Side-chain changes in a nanobody against a DUF3293 protein

The target is a bacterial DUF3293 domain-containing protein. Its site consists mainly of strands, the adjoining loops and the C-terminal tail.

Target sequence: MHPAYFKTQFLTQELVELWPQEFVIVTAYATTGTQWPLEQNEAADRRLESELRVRGGWLMRLTGFSPSTGHAEPGWAFEMLFEEACDLGLRYLQDAIYHVTGDELSVSFCDDRRKQIPVGSFRERLHP

The binder, a 119-residue nanobody (VHH), starts as: QLQLVESGGGLVQPGGSLRLSCEASGFTSGFNVMGWYRQAPGKQRELVAFIFRNGFRIYADSVKGRFTISRDNAKNTVYLQMNSLRPEDTAIYYCAAVQVTRGGAKYYWGKGTPVTVSS

Predicted structure:
Amino acid sequence: MHPAYFKTQFLTQELVELWPQEFVIVTAYATTGTQWPLEQNEAADRRLESELRVRGGWLMRLTGFSPSTGHAEPGWAFEMLFEEACDLGLRYLQDAIYHVTGDELSVSFCDDRRKQIPVGSFRERLHP
Amino acid sequence: QLQLVESGGGLVQPGGSLRLSCEASGFTSGFNVMGWYRQAPGKQRELVAFIFRNGFRIYADSVKGRFTISRDNAKNTVYLQMNSLRPEDTAIYYCAAVQVTRGGAKYYWGKGTPVTVSS
Repeated sequence: MHPAYFKTQFLTQELVELWPQEFVIVTAYATTGTQWPLEQNEAADRRLESELRVRGGWLMRLTGFSPSTGHAEPGWAFEMLFEEACDLGLRYLQDAIYHVTGDELSVSFCDDRRKQIPVGSFRERLHP
Repeated sequence: QLQLVESGGGLVQPGGSLRLSCEASGFTSGFNVMGWYRQAPGKQRELVAFIFRNGFRIYADSVKGRFTISRDNAKNTVYLQMNSLRPEDTAIYYCAAVQVTRGGAKYYWGKGTPVTVSS
């Protein structure tokens, strides 16, 4: 697992006080080591948003920030079971997804190496 | 004109101190994150420190205890107090800022300010 996944911070436009007990965080942007034109990243993000809105349920914009590179990638927080979220990540060509239970943040590969690997407190990594 | 402008760099002897400033001008709202990177000749750009709007701070291990980051949200300005400077701190120091938007995030870089630590 790339060390950067353990250093990721999460940015939000709005202060959100009520979070589900269990949710996932997924981006549709190209993974590290692959570069897509901005338009392709945005198109993938719109497809993911549309799919999640059709599915329904709690859905929130959440942006991942990498201190090591200074880059930020838009993503989504939403309720989904871990196994289903990993399968979704594969469909959107993601290496990994985040999973949150209570305040416990974990990261997982989406493929057959999938396993919830502890990162730490979600709230400590969440910034307005 | 949106821009980040660094100041405070220069030449200093080992053990000395410098204070870098970065002022963001032309922005209508503040930033979720402001901070500093540095790049020495022949090396990759590396994190120095970040500070979030809520005051939470992240430092590179190599500068903990010697550097202090702070921000003035009213002035859209971030500062880096660098104490106990060493020759290995020699680099161009870049201001960086991140603003979260509805469609994603925007990030900005300054032009850099050189810092040289030498006898």

All structures and outcomes here are computed, so experiments might show something different. Numbering is sequential along each chain, with no antibody scheme. Each step changes the current lead, the best binder design so far.

1. Problem: Briefly, how does V100Y change predicted binding? Solution: It erodes it severely. In CDR3, V100 rests against target L11 and Q13, whereas the tyrosine variant cannot be placed reliably. The ring is probably too large for this spot.

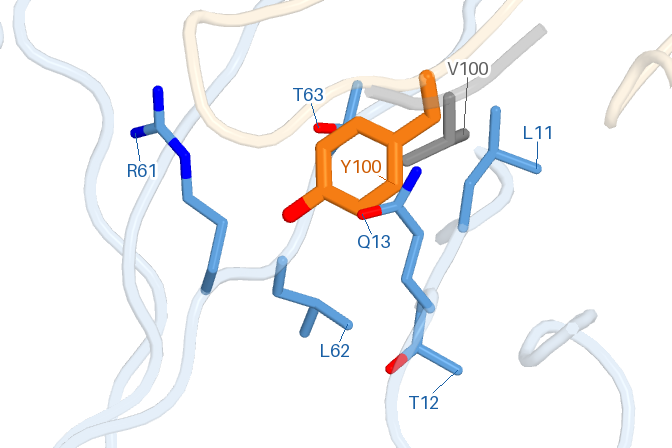
V100Y near target L11, Q13 and T63, with the old side chain gray, the new one orange and target residues blue. These views use one predicted model apiece and draw its polar contacts as dashes; the text goes by what most predictions agree on, which may be fewer bonds.

2. Problem: True or false: V100N+R102L is predicted to bind less tightly than the current lead. Solution: True. N100 still touches target L11 and hydrogen-bonds to target Q13 and T63, while L102 replaces a backbone hydrogen bond to that Q13 with packing. The new bonds may not repay burying a polar amide, but either CDR3 change could be responsible.

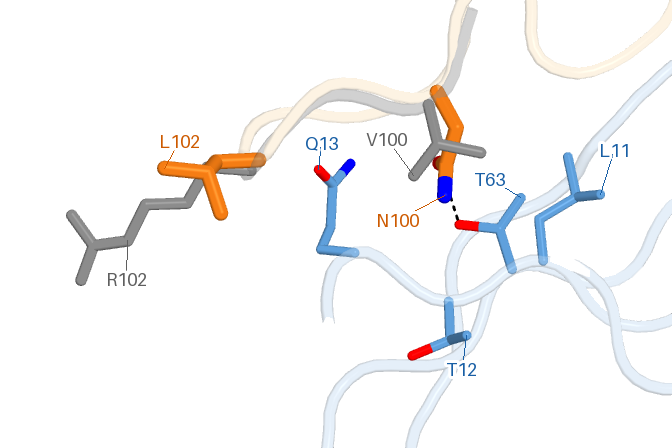
V100N+R102L beside target L11, T12, Q13 and T63.

3. Problem: True or false: V33I would boost predicted affinity. Solution: False; it stays about level, so V33 remains. Both side chains reach from CDR1 to target L11 and F65, suggesting room for one more carbon. Elsewhere, binder R102 gains a salt bridge to target E49 but nears the positive target R53, and binder Y37 loses contact with target T69.

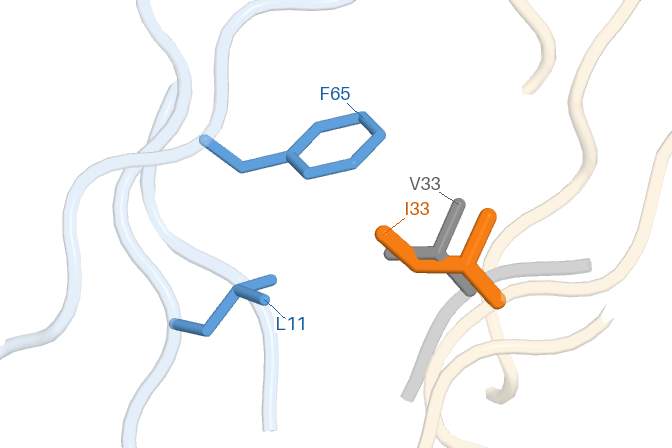
V33I with target L11 and F65.

4. Problem: Could you assess whether N32D+F52Y makes a better or a worse binder? Solution: A far worse one, by prediction. In the current lead, N32 in CDR1 hydrogen-bonds to the backbone of target P128, and F52 in CDR2 nestles among target Q9, L11, F65 and H127. The variant has no trustworthy bound arrangement, and the effects of the added charge and hydroxyl cannot be separated.

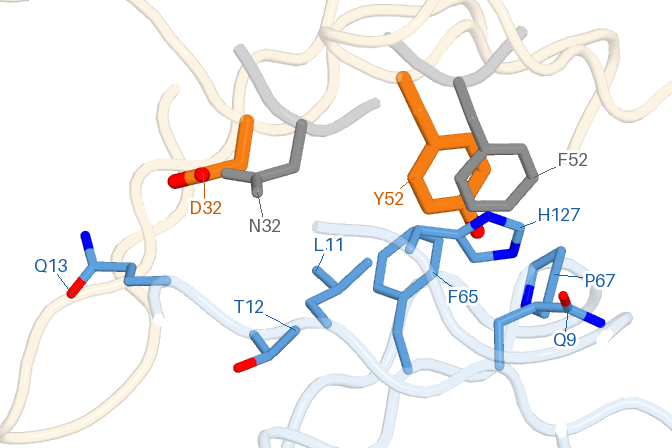
N32D+F52Y with target Q9, L11, F65 and H127.

5. Problem: What does F52Y+Y107K do to modelled binding? Solution: It weakens it greatly. The same CDR2 tyrosine now accompanies removal of the CDR3 ring that lies against target H71, and the binder's placement is again uncertain. F52Y is the common suspect, though it is not tested alone.

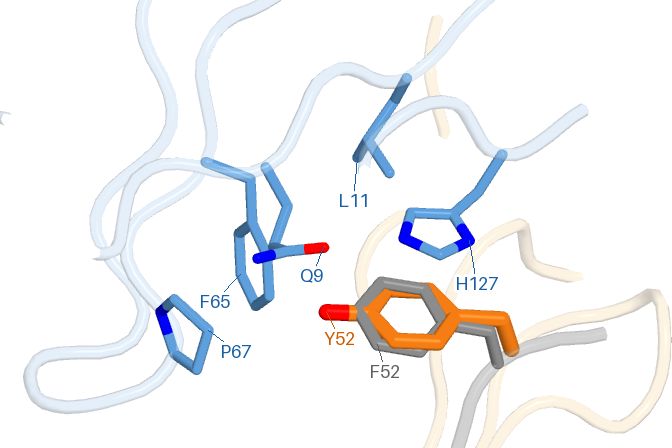
F52Y among target Q9, L11, F65, P67 and H127.

6. Problem: True or false: the F52Q variant is expected to bind less tightly than the current lead. Solution: True, far less tightly. Without the ring that spans target Q9, L11, F65 and H127, no dependable complex emerges. This single change suggests that a flexible, polar amide is a poor substitute on this largely hydrophobic patch.

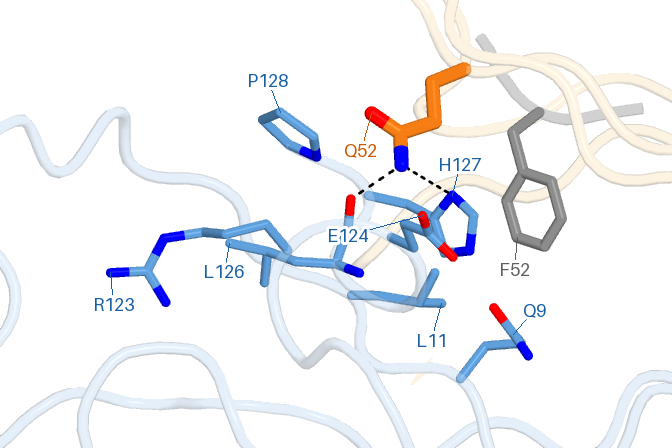
F52Q with target Q9, L11, E124 and H127.

7. Problem: True or false: G103D+G104R would raise computed affinity. Solution: True, it goes up, and the variant becomes the current lead. In CDR3, position 103 gives up a backbone hydrogen bond to target R61 and only grazes the surface. Position 104, previously in faint contact, forms a salt bridge with E42 on a target helix. That charge pair plausibly helps, although neither change is isolated.

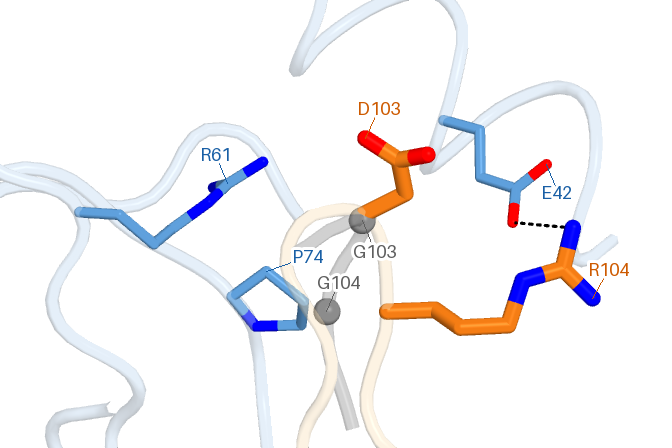
G103D+G104R with target E42, R61 and P74.

8. Problem: Would you judge whether V33F gives a better or a worse binder? Solution: A much worse predicted binder. V33 fits against target L11 and F65, but the phenylalanine variant finds no convincing position. Since isoleucine is tolerated, the space seems to accept a little extra bulk but not a ring.

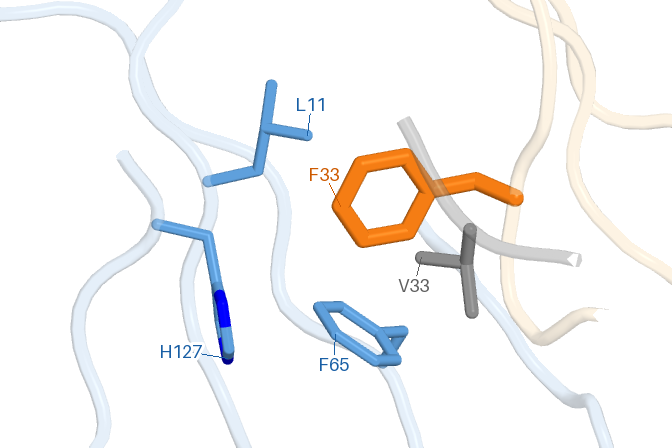
V33F near target L11, F65 and H127.

9. Problem: Explain briefly how F50L changes predicted binding. Solution: It boosts it, and L50 joins the current lead. This CDR2 position touches target F65 and P67 both before and after. Binder Y37 gains contact with target P67, and binder A105 with target P74, although binder Y107 loses a hydrogen bond to the target A72 backbone and binder R102 approaches the like-charged target R61. The smaller leucine may let its neighbors settle more closely.

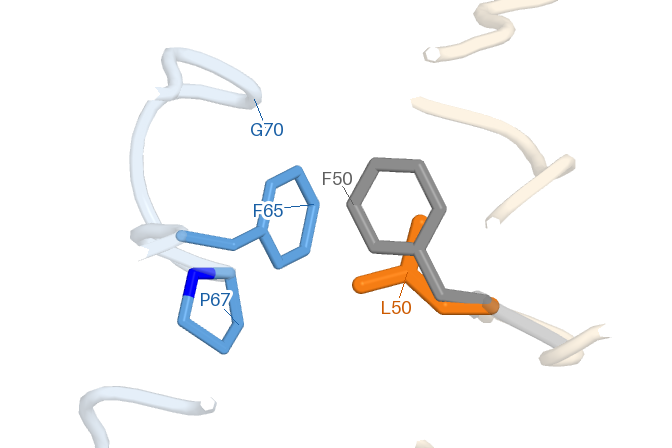
F50L beside target F65, P67 and G70.

10. Problem: True or false: F52Y+D103N binds less tightly than the current lead in the model. Solution: True, by a wide margin. Y52 keeps target L11, F65 and H127 but loses Q9, while position 103 stays peripheral. Binder N32, N54 and I58 lose interactions with target P128, H127 and Q9, respectively. Every pairing with F52Y has fared badly, suggesting that its hydroxyl disturbs this patch.

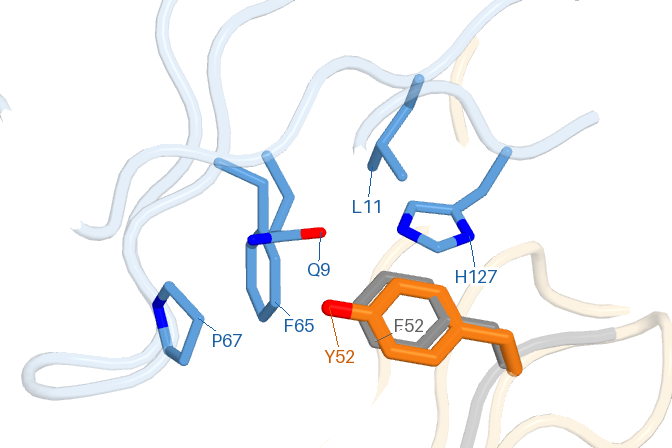
F52Y with target Q9, L11, F65, P67 and H127.

11. Problem: True or false: R102Y would increase expected affinity. Solution: False; it is roughly unchanged, and R102 stays. Both residues make backbone hydrogen bonds to target Q13 and R61 and lean on target W76. Tyrosine hydrogen-bonds to target E49 and R53, replacing a salt bridge to the first and repulsion from the second. Lost attraction and relieved repulsion may cancel.

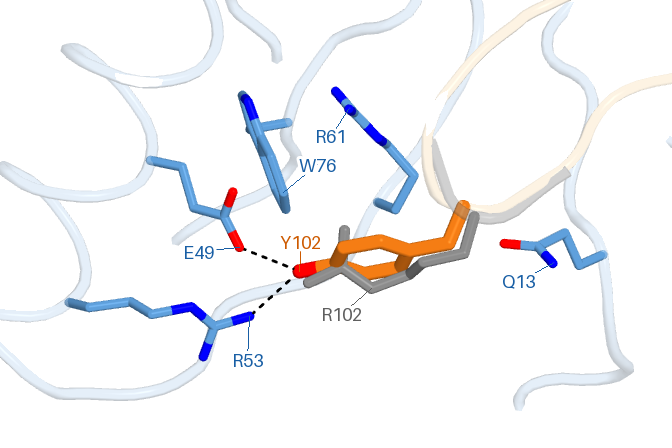
R102Y among target Q13, E49, R53, R61 and W76.

12. Problem: Could you say whether F56Q improves or worsens the binder? Solution: Neither; predicted binding is comparable, so F56 is retained. Glutamine preserves this CDR2 contact with target H127 and adds a hydrogen bond to it. Binder N32 and N54 lose their hydrogen bonds to the target's tail, perhaps offsetting the gain.

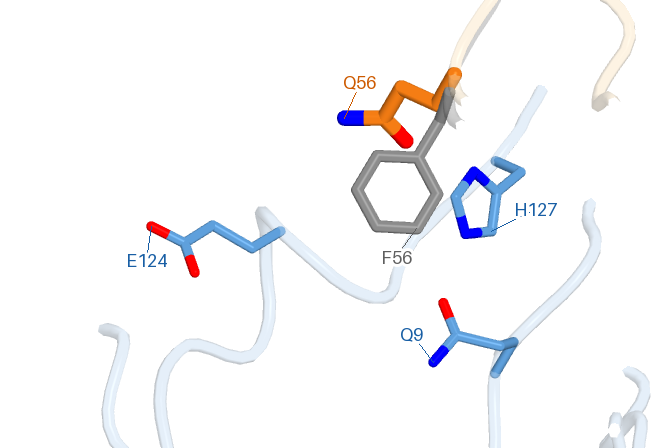
F56Q near target Q9, E124 and H127.

13. Problem: In short, how does F52V+F56Y alter computed binding? Solution: It erodes it. V52 reaches only target H127, giving up Q9, L11 and F65, while Y56 meets target H127 as F56 does. Binder N32 also loses its hold, though CDR3 gains hydrogen bonds. The likelier cause is that valine leaves the phenylalanine's space underfilled.

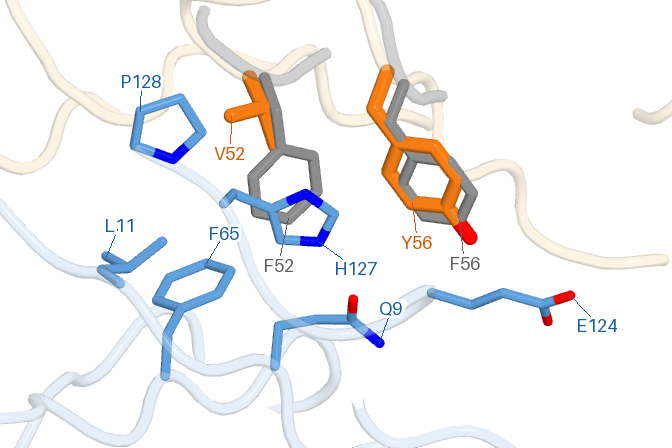
F52V+F56Y with target Q9, L11, F65 and H127.

14. Problem: True or false: the Y107T variant is predicted to bind less tightly than the current lead. Solution: False; it is modelled to bind more tightly and takes over as the current lead. Packing against target H71 gives way to a hydrogen bond with the target G70 backbone, and binder R102 no longer brings its charge close to target R61. A short hydroxyl side chain may suit this stretch of backbone better than a bulky ring.

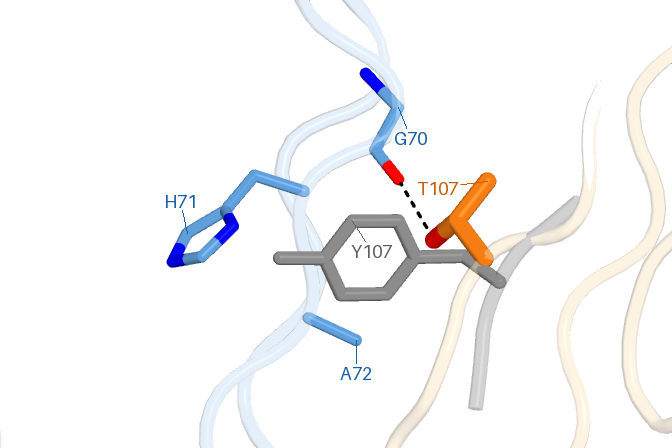
Y107T beside target G70, H71 and A72.

15. Problem: True or false: N54S+A105V would boost modelled affinity. Solution: False; it stays about level, and neither change is kept. V105 adds target T63 and E73 to alanine's contacts with A72 and P74. However, S54 leaves target P128 and only brushes H127, while binder N32, V100 and R102 also lose interactions. Gains and losses appear to balance.

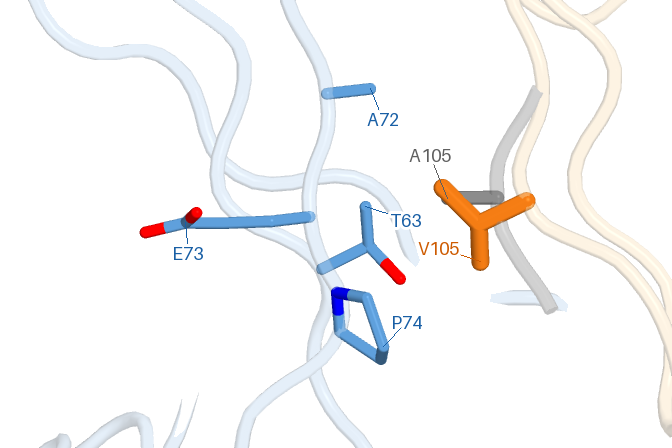
A105V with target T63, A72, E73 and P74.

The best design overall carries F50L+G103D+G104R+Y107T. It is predicted to bind far better than the start, with a confidently modelled interface.

Final sequence: QLQLVESGGGLVQPGGSLRLSCEASGFTSGFNVMGWYRQAPGKQRELVALIFRNGFRIYADSVKGRFTISRDNAKNTVYLQMNSLRPEDTAIYYCAAVQVTRDRAKTYWGKGTPVTVSS

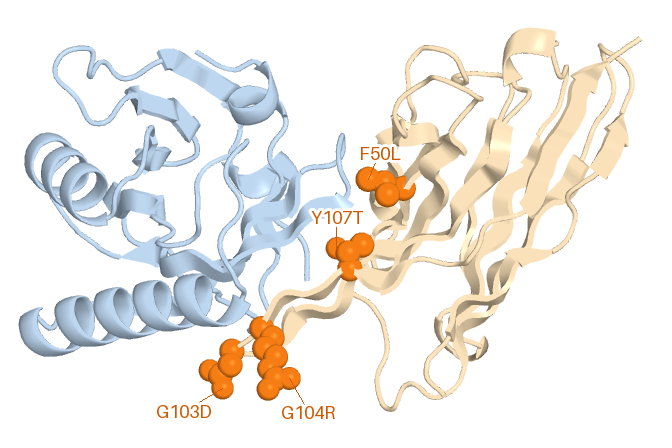
The final complex, with the target pale blue, the binder pale orange and side chains that differ from the start as orange spheres.

The predictions favor a closely fitted hydrophobic core over target L11, F65 and P67. On the binder, that means phenylalanine at 52, leucine at 50, valine or isoleucine at 33, and a compact valine at 100. Binder Y37, L47, I58 and V98 support this core, though no step varies them.

Around the core, the predictions favor binder T107 bonding to the target G70 backbone, and the best design keeps binder N32 bonding to the target P128 backbone. They also favor the binder pair D103 and R104, although the salt bridge to target E42 is not among the final design's main contacts. Binder positions 54, 56, 102 and 105 tolerate some variation without a clear gain. The changes to avoid are aromatic rings at binder positions 33 and 100, and smaller or more polar side chains at 52.